User: The target is 5-methylcytosine-specific restriction protein A from Rhizobiaceae.

Target sequence: MRGPRIAGKGAEAAFHAEMMGLYDRFSALGFRPVLLRRFVLLNGGVAAAKELVFKPGTTGLERLLDAGKPELSMEALMLRPEYQPLFSEAELKEAAQRLANATRTRSRGRLQAQPSERK

Starting nanobody, numbered sequentially along the chain: QVQLVESGGGSVQAGGSLRLSCAASGKTLRNYLVGWFRQAPGKEREGVAALHDEFGLTYYADSVKGRFTVSLDNAKNTVYLQMNSLKPEDTALYYCAAREDLWRAFNNPEAYAYWGQGTQVTVSA

A model of the two together, with the target as the first chain:
Amino acid sequence: MRGPRIAGKGAEAAFHAEMMGLYDRFSALGFRPVLLRRFVLLNGGVAAAKELVFKPGTTGLERLLDAGKPELSMEALMLRPEYQPLFSEAELKEAAQRLANATRTRSRGRLQAQPSERK
Amino acid sequence: QVQLVESGGGSVQAGGSLRLSCAASGKTLRNYLVGWFRQAPGKEREGVAALHDEFGLTYYADSVKGRFTVSLDNAKNTVYLQMNSLKPEDTALYYCAAREDLWRAFNNPEAYAYWGQGTQVTVSA
Repeated sequence: MRGPRIAGKGAEAAFHAEMMGLYDRFSALGFRPVLLRRFVLLNGGVAAAKELVFKPGTTGLERLLDAGKPELSMEALMLRPEYQPLFSEAELKEAAQRLANATRTRSRGRLQAQPSERK
Repeated sequence: QVQLVESGGGSVQAGGSLRLSCAASGKTLRNYLVGWFRQAPGKEREGVAALHDEFGLTYYADSVKGRFTVSLDNAKNTVYLQMNSLKPEDTALYYCAAREDLWRAFNNPEAYAYWGQGTQVTVSA
């Protein structure tokens, strides 16, 4: 058994750096997730991800999916094998489910092409 | 339902290269986590590499890092495992597998729902 649940040294710092970089990437796409950035600065990237993964609409995931860049999302970062040991099973499951749900909704919305699916 | 068919196995001398293919029907592999596993006689099946193309996720076992590369040709709905600098210990039956969820370890064979029948790779000294 390779120890996939043991984070490598520096993984927390590397994840923090990735989270800080999200602000610049979102700004390049035309929006500024000020609450996300403040949360990361105050609490660190890992703590921010643990909190925000359970708060829909706070991470910019839907905007990234619309831009065709889901790999840049906080949820995708959490799921990278080098970062998964930083998170609990419940946190990883939520990240995966949010990605799956957002992709499914986008597929169905494309087929129907109607804003009413946003309820 | 996803049906997976591996090909490209064979015999090669140590130091050589092979490219395995995993072609899928039914569903596009871009939206799946696709894993490569191998099993040598008398040993447990082990995860070798994995790819989720849409979300940019990859995994490589330490024993193959720098030698193996996983990739997707979305137009052919086919995942490849490029194996370079092969060693006798890489000899095994190689399987392609796919799953939808991303939260369980990528090298855990129990997490994968769909499996191919396998292709043999033999590396002679």

All structures and outcomes here are computed predictions, with no experiment behind them.

The first mutant is Y59E, in the binder's CDR2, where the tyrosine rests against target P81. Hypothetically, would it make binding worse or better?

Expert: Far worse, by prediction. No reliable pose emerges, probably because a charged glutamate cannot replace an aromatic ring lying against proline. The starting design remains the reference.

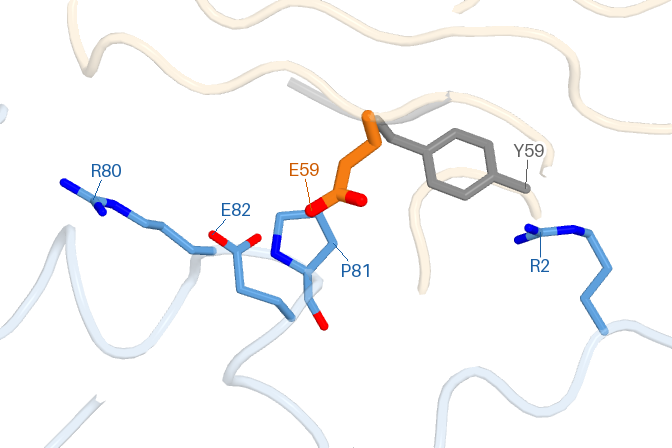
Y59E laid onto the reference pose near target R80, P81 and E82, with the old side chain gray, the new one orange and target residues blue. Here and below, any dashes link polar atoms that lie close in one sampled model; the text counts only contacts that most of the models share.

User: Binder N107, in CDR3, has no consistent target contact. Any binding benefit from N107R?

Expert: None, it's a predicted liability. The arginine finds no lasting partner either, so the contacts don't explain the loss.

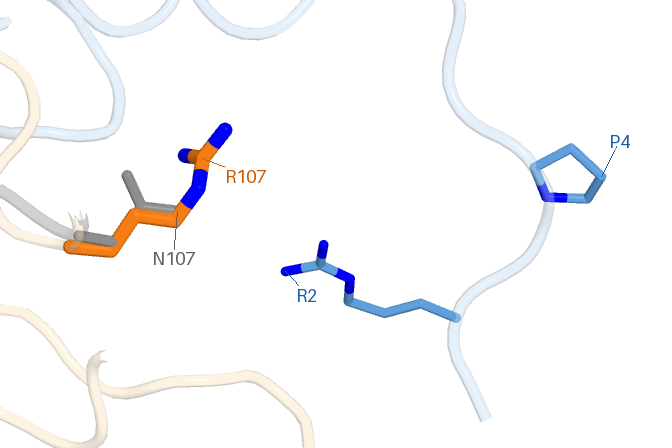
N107R, with target R2 and P4.

User: Y59K puts a positive charge in place of the ring on target P81. Would it bind better or worse than the reference?

Expert: Much worse, in the model, with no dependable pose. Both charges fail here, which suggests that losing the tyrosine matters more than the sign of the charge.

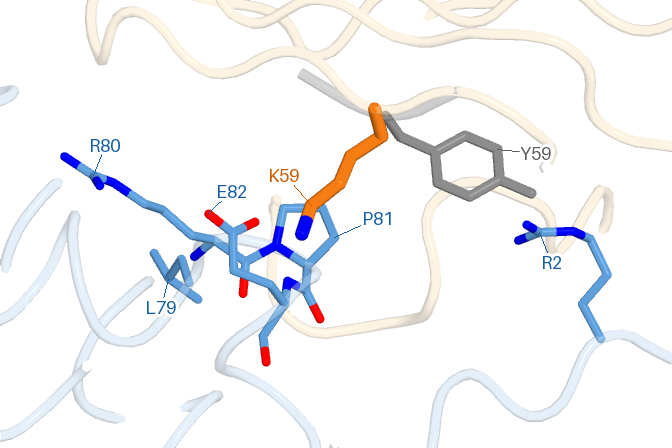
Y59K laid onto the reference pose near target L79, R80, P81 and E82.

User: The binder's R104, in CDR3, only grazes target Q84. Would R104N disrupt binding?

Expert: No, predicted binding looks undisturbed. The pose moves, but asparagine still brushes Q84, so the arginine seems to contribute little. The reference stays.

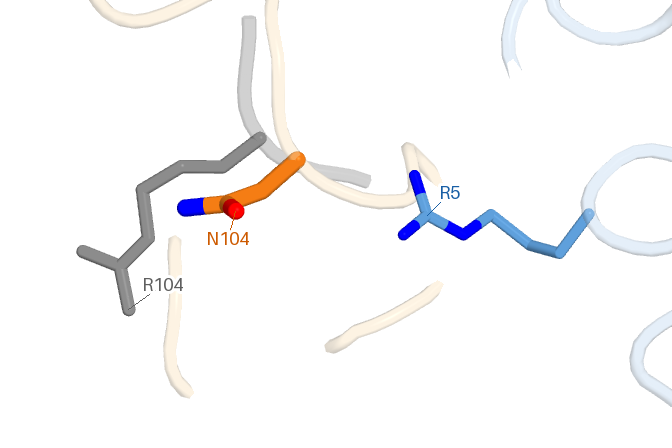
Binder edit R104N, with target R5.

User: Binder G56, in CDR2, just reaches target E71. Does G56N bring about stronger binding?

Expert: No, modelled binding weakens sharply, and the binder cannot be placed with confidence. Glycine's faint contact doesn't account for so large a loss.

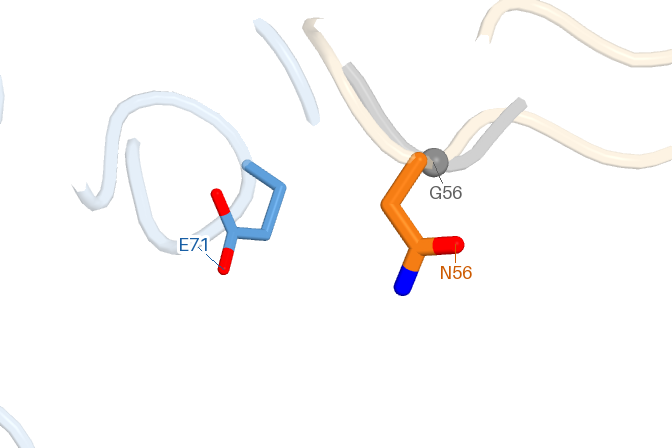
G56N, with target E71.

User: Binder L57 lies against target L79 and R80. Would L57I make this a worse binder or a better one?

Expert: A far worse one, according to the prediction, with no settled pose. Isoleucine is also hydrophobic but branches closer to the backbone, so shape probably matters at this CDR2 position.

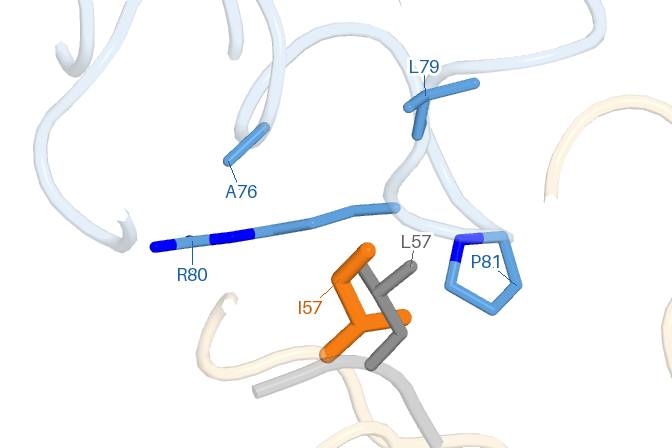
L57I, with target A76, L79, R80 and P81.

User: Binder F55, also in CDR2, nestles against target P70 and L99. Is there any benefit from F55K?

Expert: None, it's computed to be a severe liability. No convincing pose remains, likely because these nonpolar target residues suit a ring much better than a charged chain.

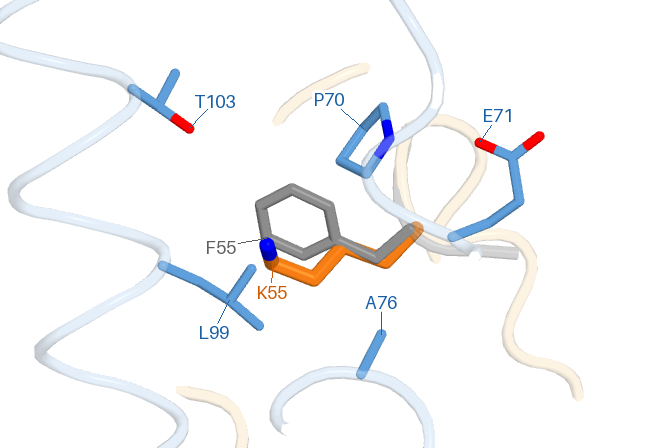
F55K laid onto the reference pose near target P70, A76 and L99.

User: Binder E54 lightly touches target P70, E71 and T103. Would the E54L mutant bind better or worse than the reference?

Expert: Better, by prediction. Leucine sits against P70, plausibly adding hydrophobic contact while removing a negative charge near the acidic E71. This mutant becomes the reference.

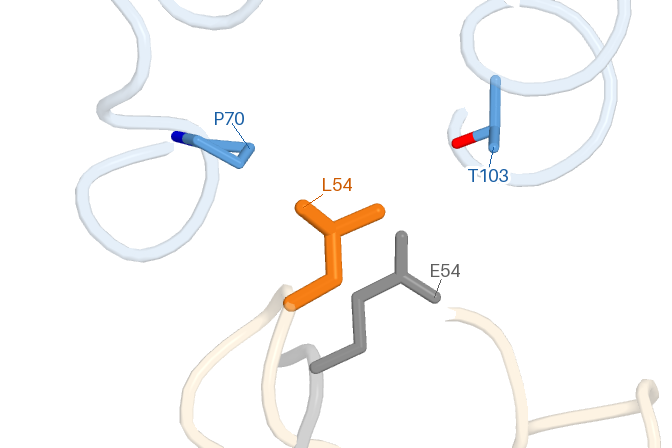
E54L, with target P70 and T103.

User: Binder G56 still only skims target E71. Would G56K disrupt binding?

Expert: No, it enhances predicted binding. Lysine lies along E71, where its reach and positive charge may offer what the short, neutral asparagine cannot. However, the G56N mutant still has E54, so the comparison is imperfect. The reference is now E54L+G56K.

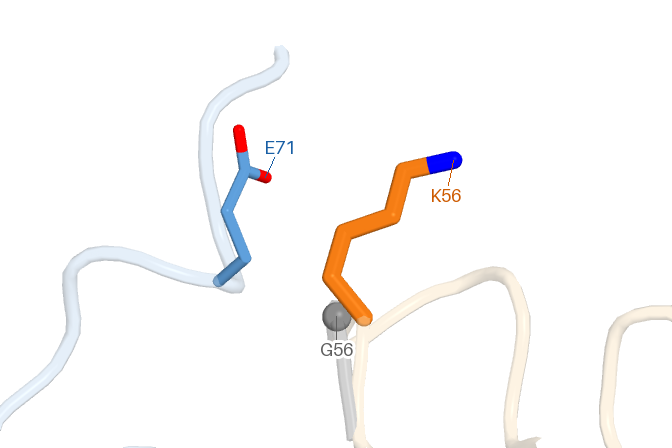
G56K, with target E71.

User: In CDR3, binder L102 leans on target L79 and makes a backbone hydrogen bond to target Q84. Does L102Q strengthen binding?

Expert: No, computed binding falls steeply, leaving no trustworthy pose. Glutamine has the same backbone groups, so the likelier cause is a polar amide where L79 favors a hydrophobic partner.

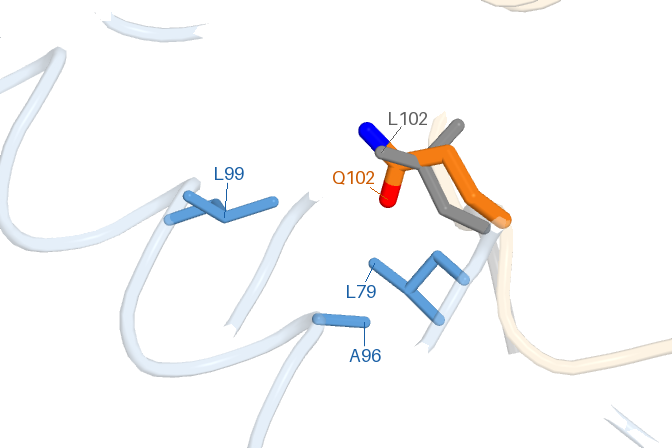
L102Q laid onto the reference pose near target L79, A96 and L99.

User: Binder L54 rests on target P70. Hypothetically, would L54I make binding worse or better?

Expert: Neither, in the model. Isoleucine only brushes target P70 and E71, hinting that being nonpolar here may count for more than an exact fit. The reference keeps leucine.

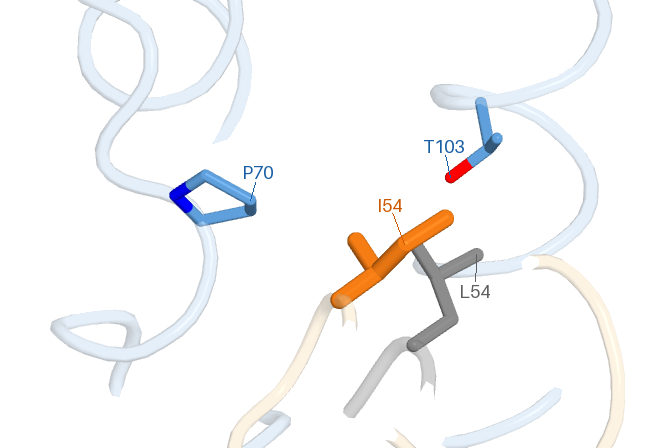
L54I, with target P70 and T103.

User: L54E+L102N replaces two binder leucines, one on target P70 and the other contacting target L79 and Q84. Any binding benefit?

Expert: None, the pair is a major predicted liability and yields no reliable pose. It undoes a favorable edit and again puts an amide at binder position 102. Both may hurt, but their shares can't be separated.

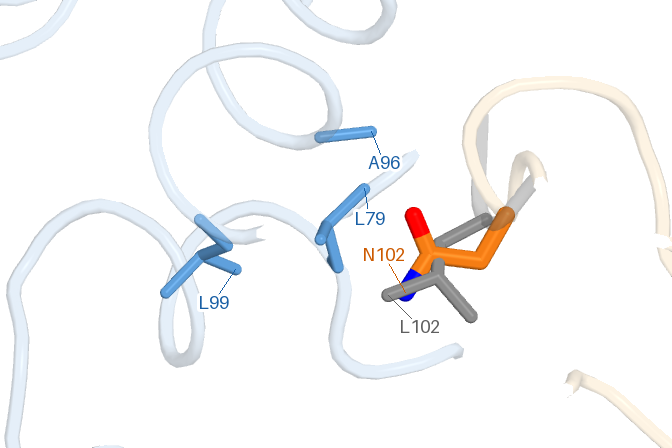
L102N, with target L79, A96 and L99.

User: Binder W103 lies against target E89, L92, K93 and A96, along a helix, while binder R104 grazes target Q84. Would W103Y+R104P bind better or worse than the reference?

Expert: It's predicted to bind better. Y103 stays against E89, L92 and K93 and adds a hydrogen bond to E89, while P104 has no persistent target contact.

The pose also shifts. Binder Y59 gains a hydrogen bond to the backbone of target L79, binder D101 forms a salt bridge with the target's own R104, and binder L102 reaches target A96. In exchange, L102 loses its bond to target Q84, and binder F106 leaves target P81.

The smaller ring and stiffer proline may reseat CDR3, though neither edit can be credited alone. Both join the reference.

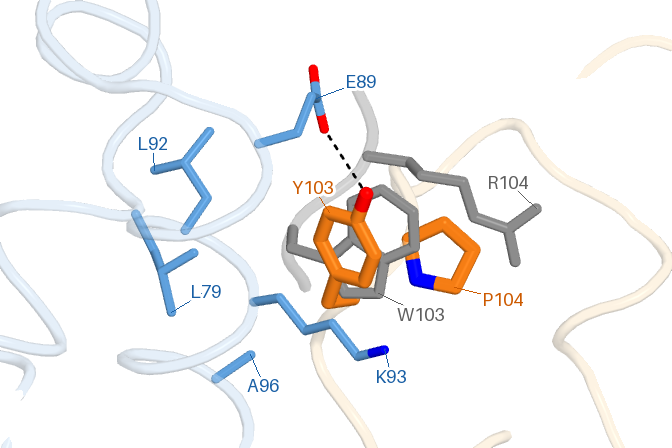
W103Y+R104P, with target E89, L92, K93 and A96.

User: Binder L57 still sits against target L79 and R80. Would L57N disrupt binding?

Expert: Yes, modelled binding suffers. Asparagine hydrogen-bonds to R80 and to the backbone of target A76 and L79. Yet binder L102 loses its packing against target A96 and L99, and binder Y103 loses its bond to target E89. The new polar bonds apparently don't repay those losses and the cost of shedding water.

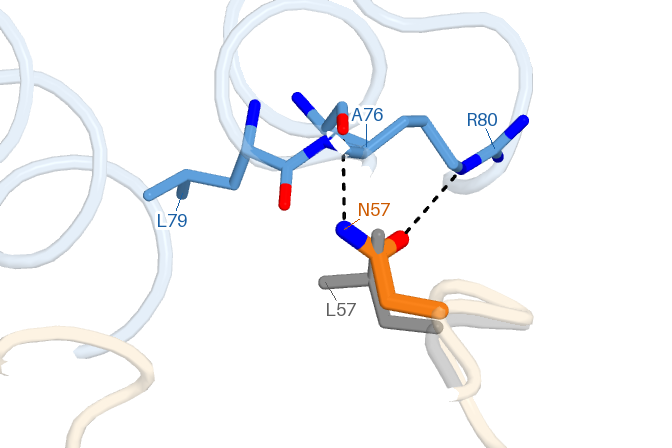
L57N, with target A76, L79 and R80.

User: Binder Y59 now bonds to the backbone of target L79 as well as covering target P81. Does Y59S bring about stronger binding?

Expert: No, predicted binding weakens. Serine scarcely reaches P81, and the hydrogen bond is gone. It keeps a hydroxyl, but presumably the ring is needed both to position that group and to cover the proline.

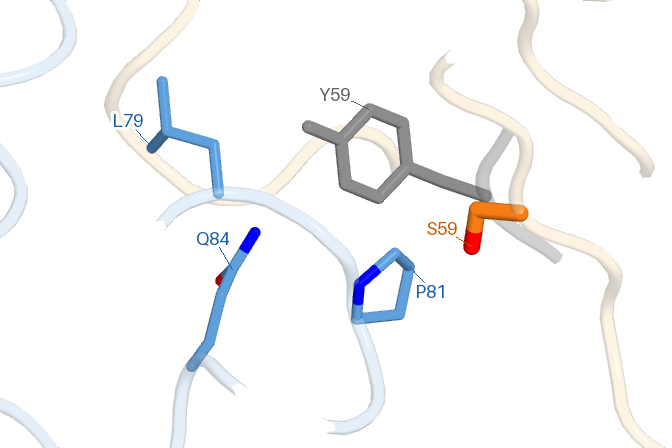
Y59S, with target L79, P81 and Q84.

User: L57Q+Y103M changes the binder leucine on target L79 and R80, and the tyrosine on target E89, L92 and K93. Would binding be worse or better?

Expert: Far worse, by prediction, with no credible pose. Glutamine makes a hydrophobic contact polar, and methionine lacks both ring and hydroxyl. Either or both could be responsible.

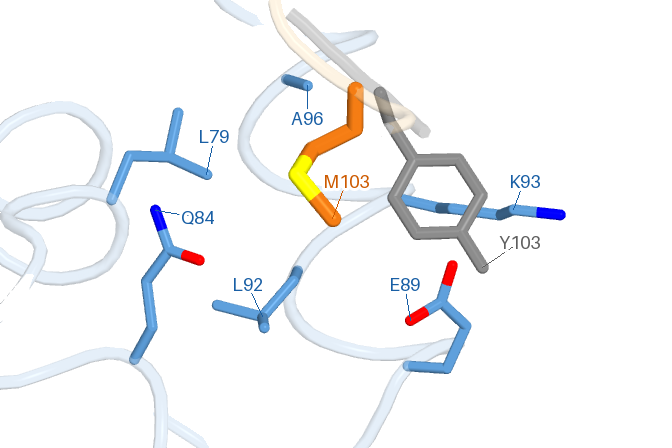
Y103M, with target E89, L92, K93 and A96.

User: Which design is best overall?

Expert: E54L+G56K+W103Y+R104P, which has a confidently modelled interface and is predicted to bind far better than the start.

Final sequence: QVQLVESGGGSVQAGGSLRLSCAASGKTLRNYLVGWFRQAPGKEREGVAALHDLFKLTYYADSVKGRFTVSLDNAKNTVYLQMNSLKPEDTALYYCAAREDLYPAFNNPEAYAYWGQGTQVTVSA

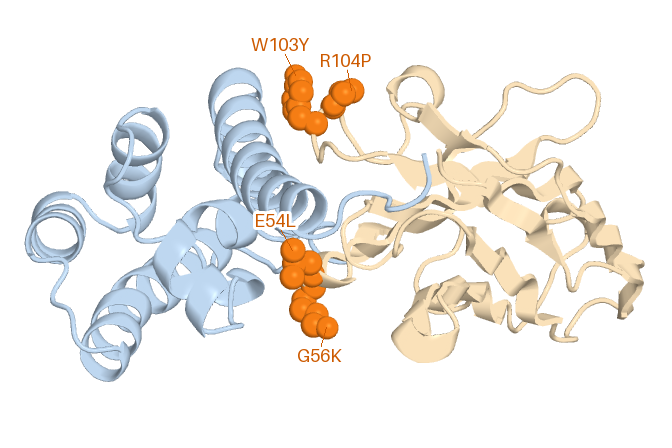
The whole final complex, with the target pale blue, the binder pale orange and the side chains that differ from the start as orange spheres.

User: What does this target want from a binder?

Expert: The predictions favor a hydrophobic core from CDR2 and CDR3, supported by complementary charges. In CDR2, that means leucine or isoleucine at 54 near target P70, phenylalanine at 55 against target P70, A76 and L99, and lysine at 56 beside target E71. Leucine at 57 and tyrosine at 59 cover target L79 through P81.

In CDR3, they favor leucine at 102 against target L79, A96 and L99, and tyrosine at 103 bonding to target E89, paired with proline at 104. Binder E100 and D101 form salt bridges with target R104, and binder N31 in CDR1 rests on target T103, though no mutant tests those three.

The predictions argue against charged or small polar replacements for the binder's rings at 55 and 59, amides at 57 and 102, isoleucine at 57, asparagine at 56 and arginine at 107. They also discourage trading well-fitted hydrophobic packing for extra hydrogen bonds.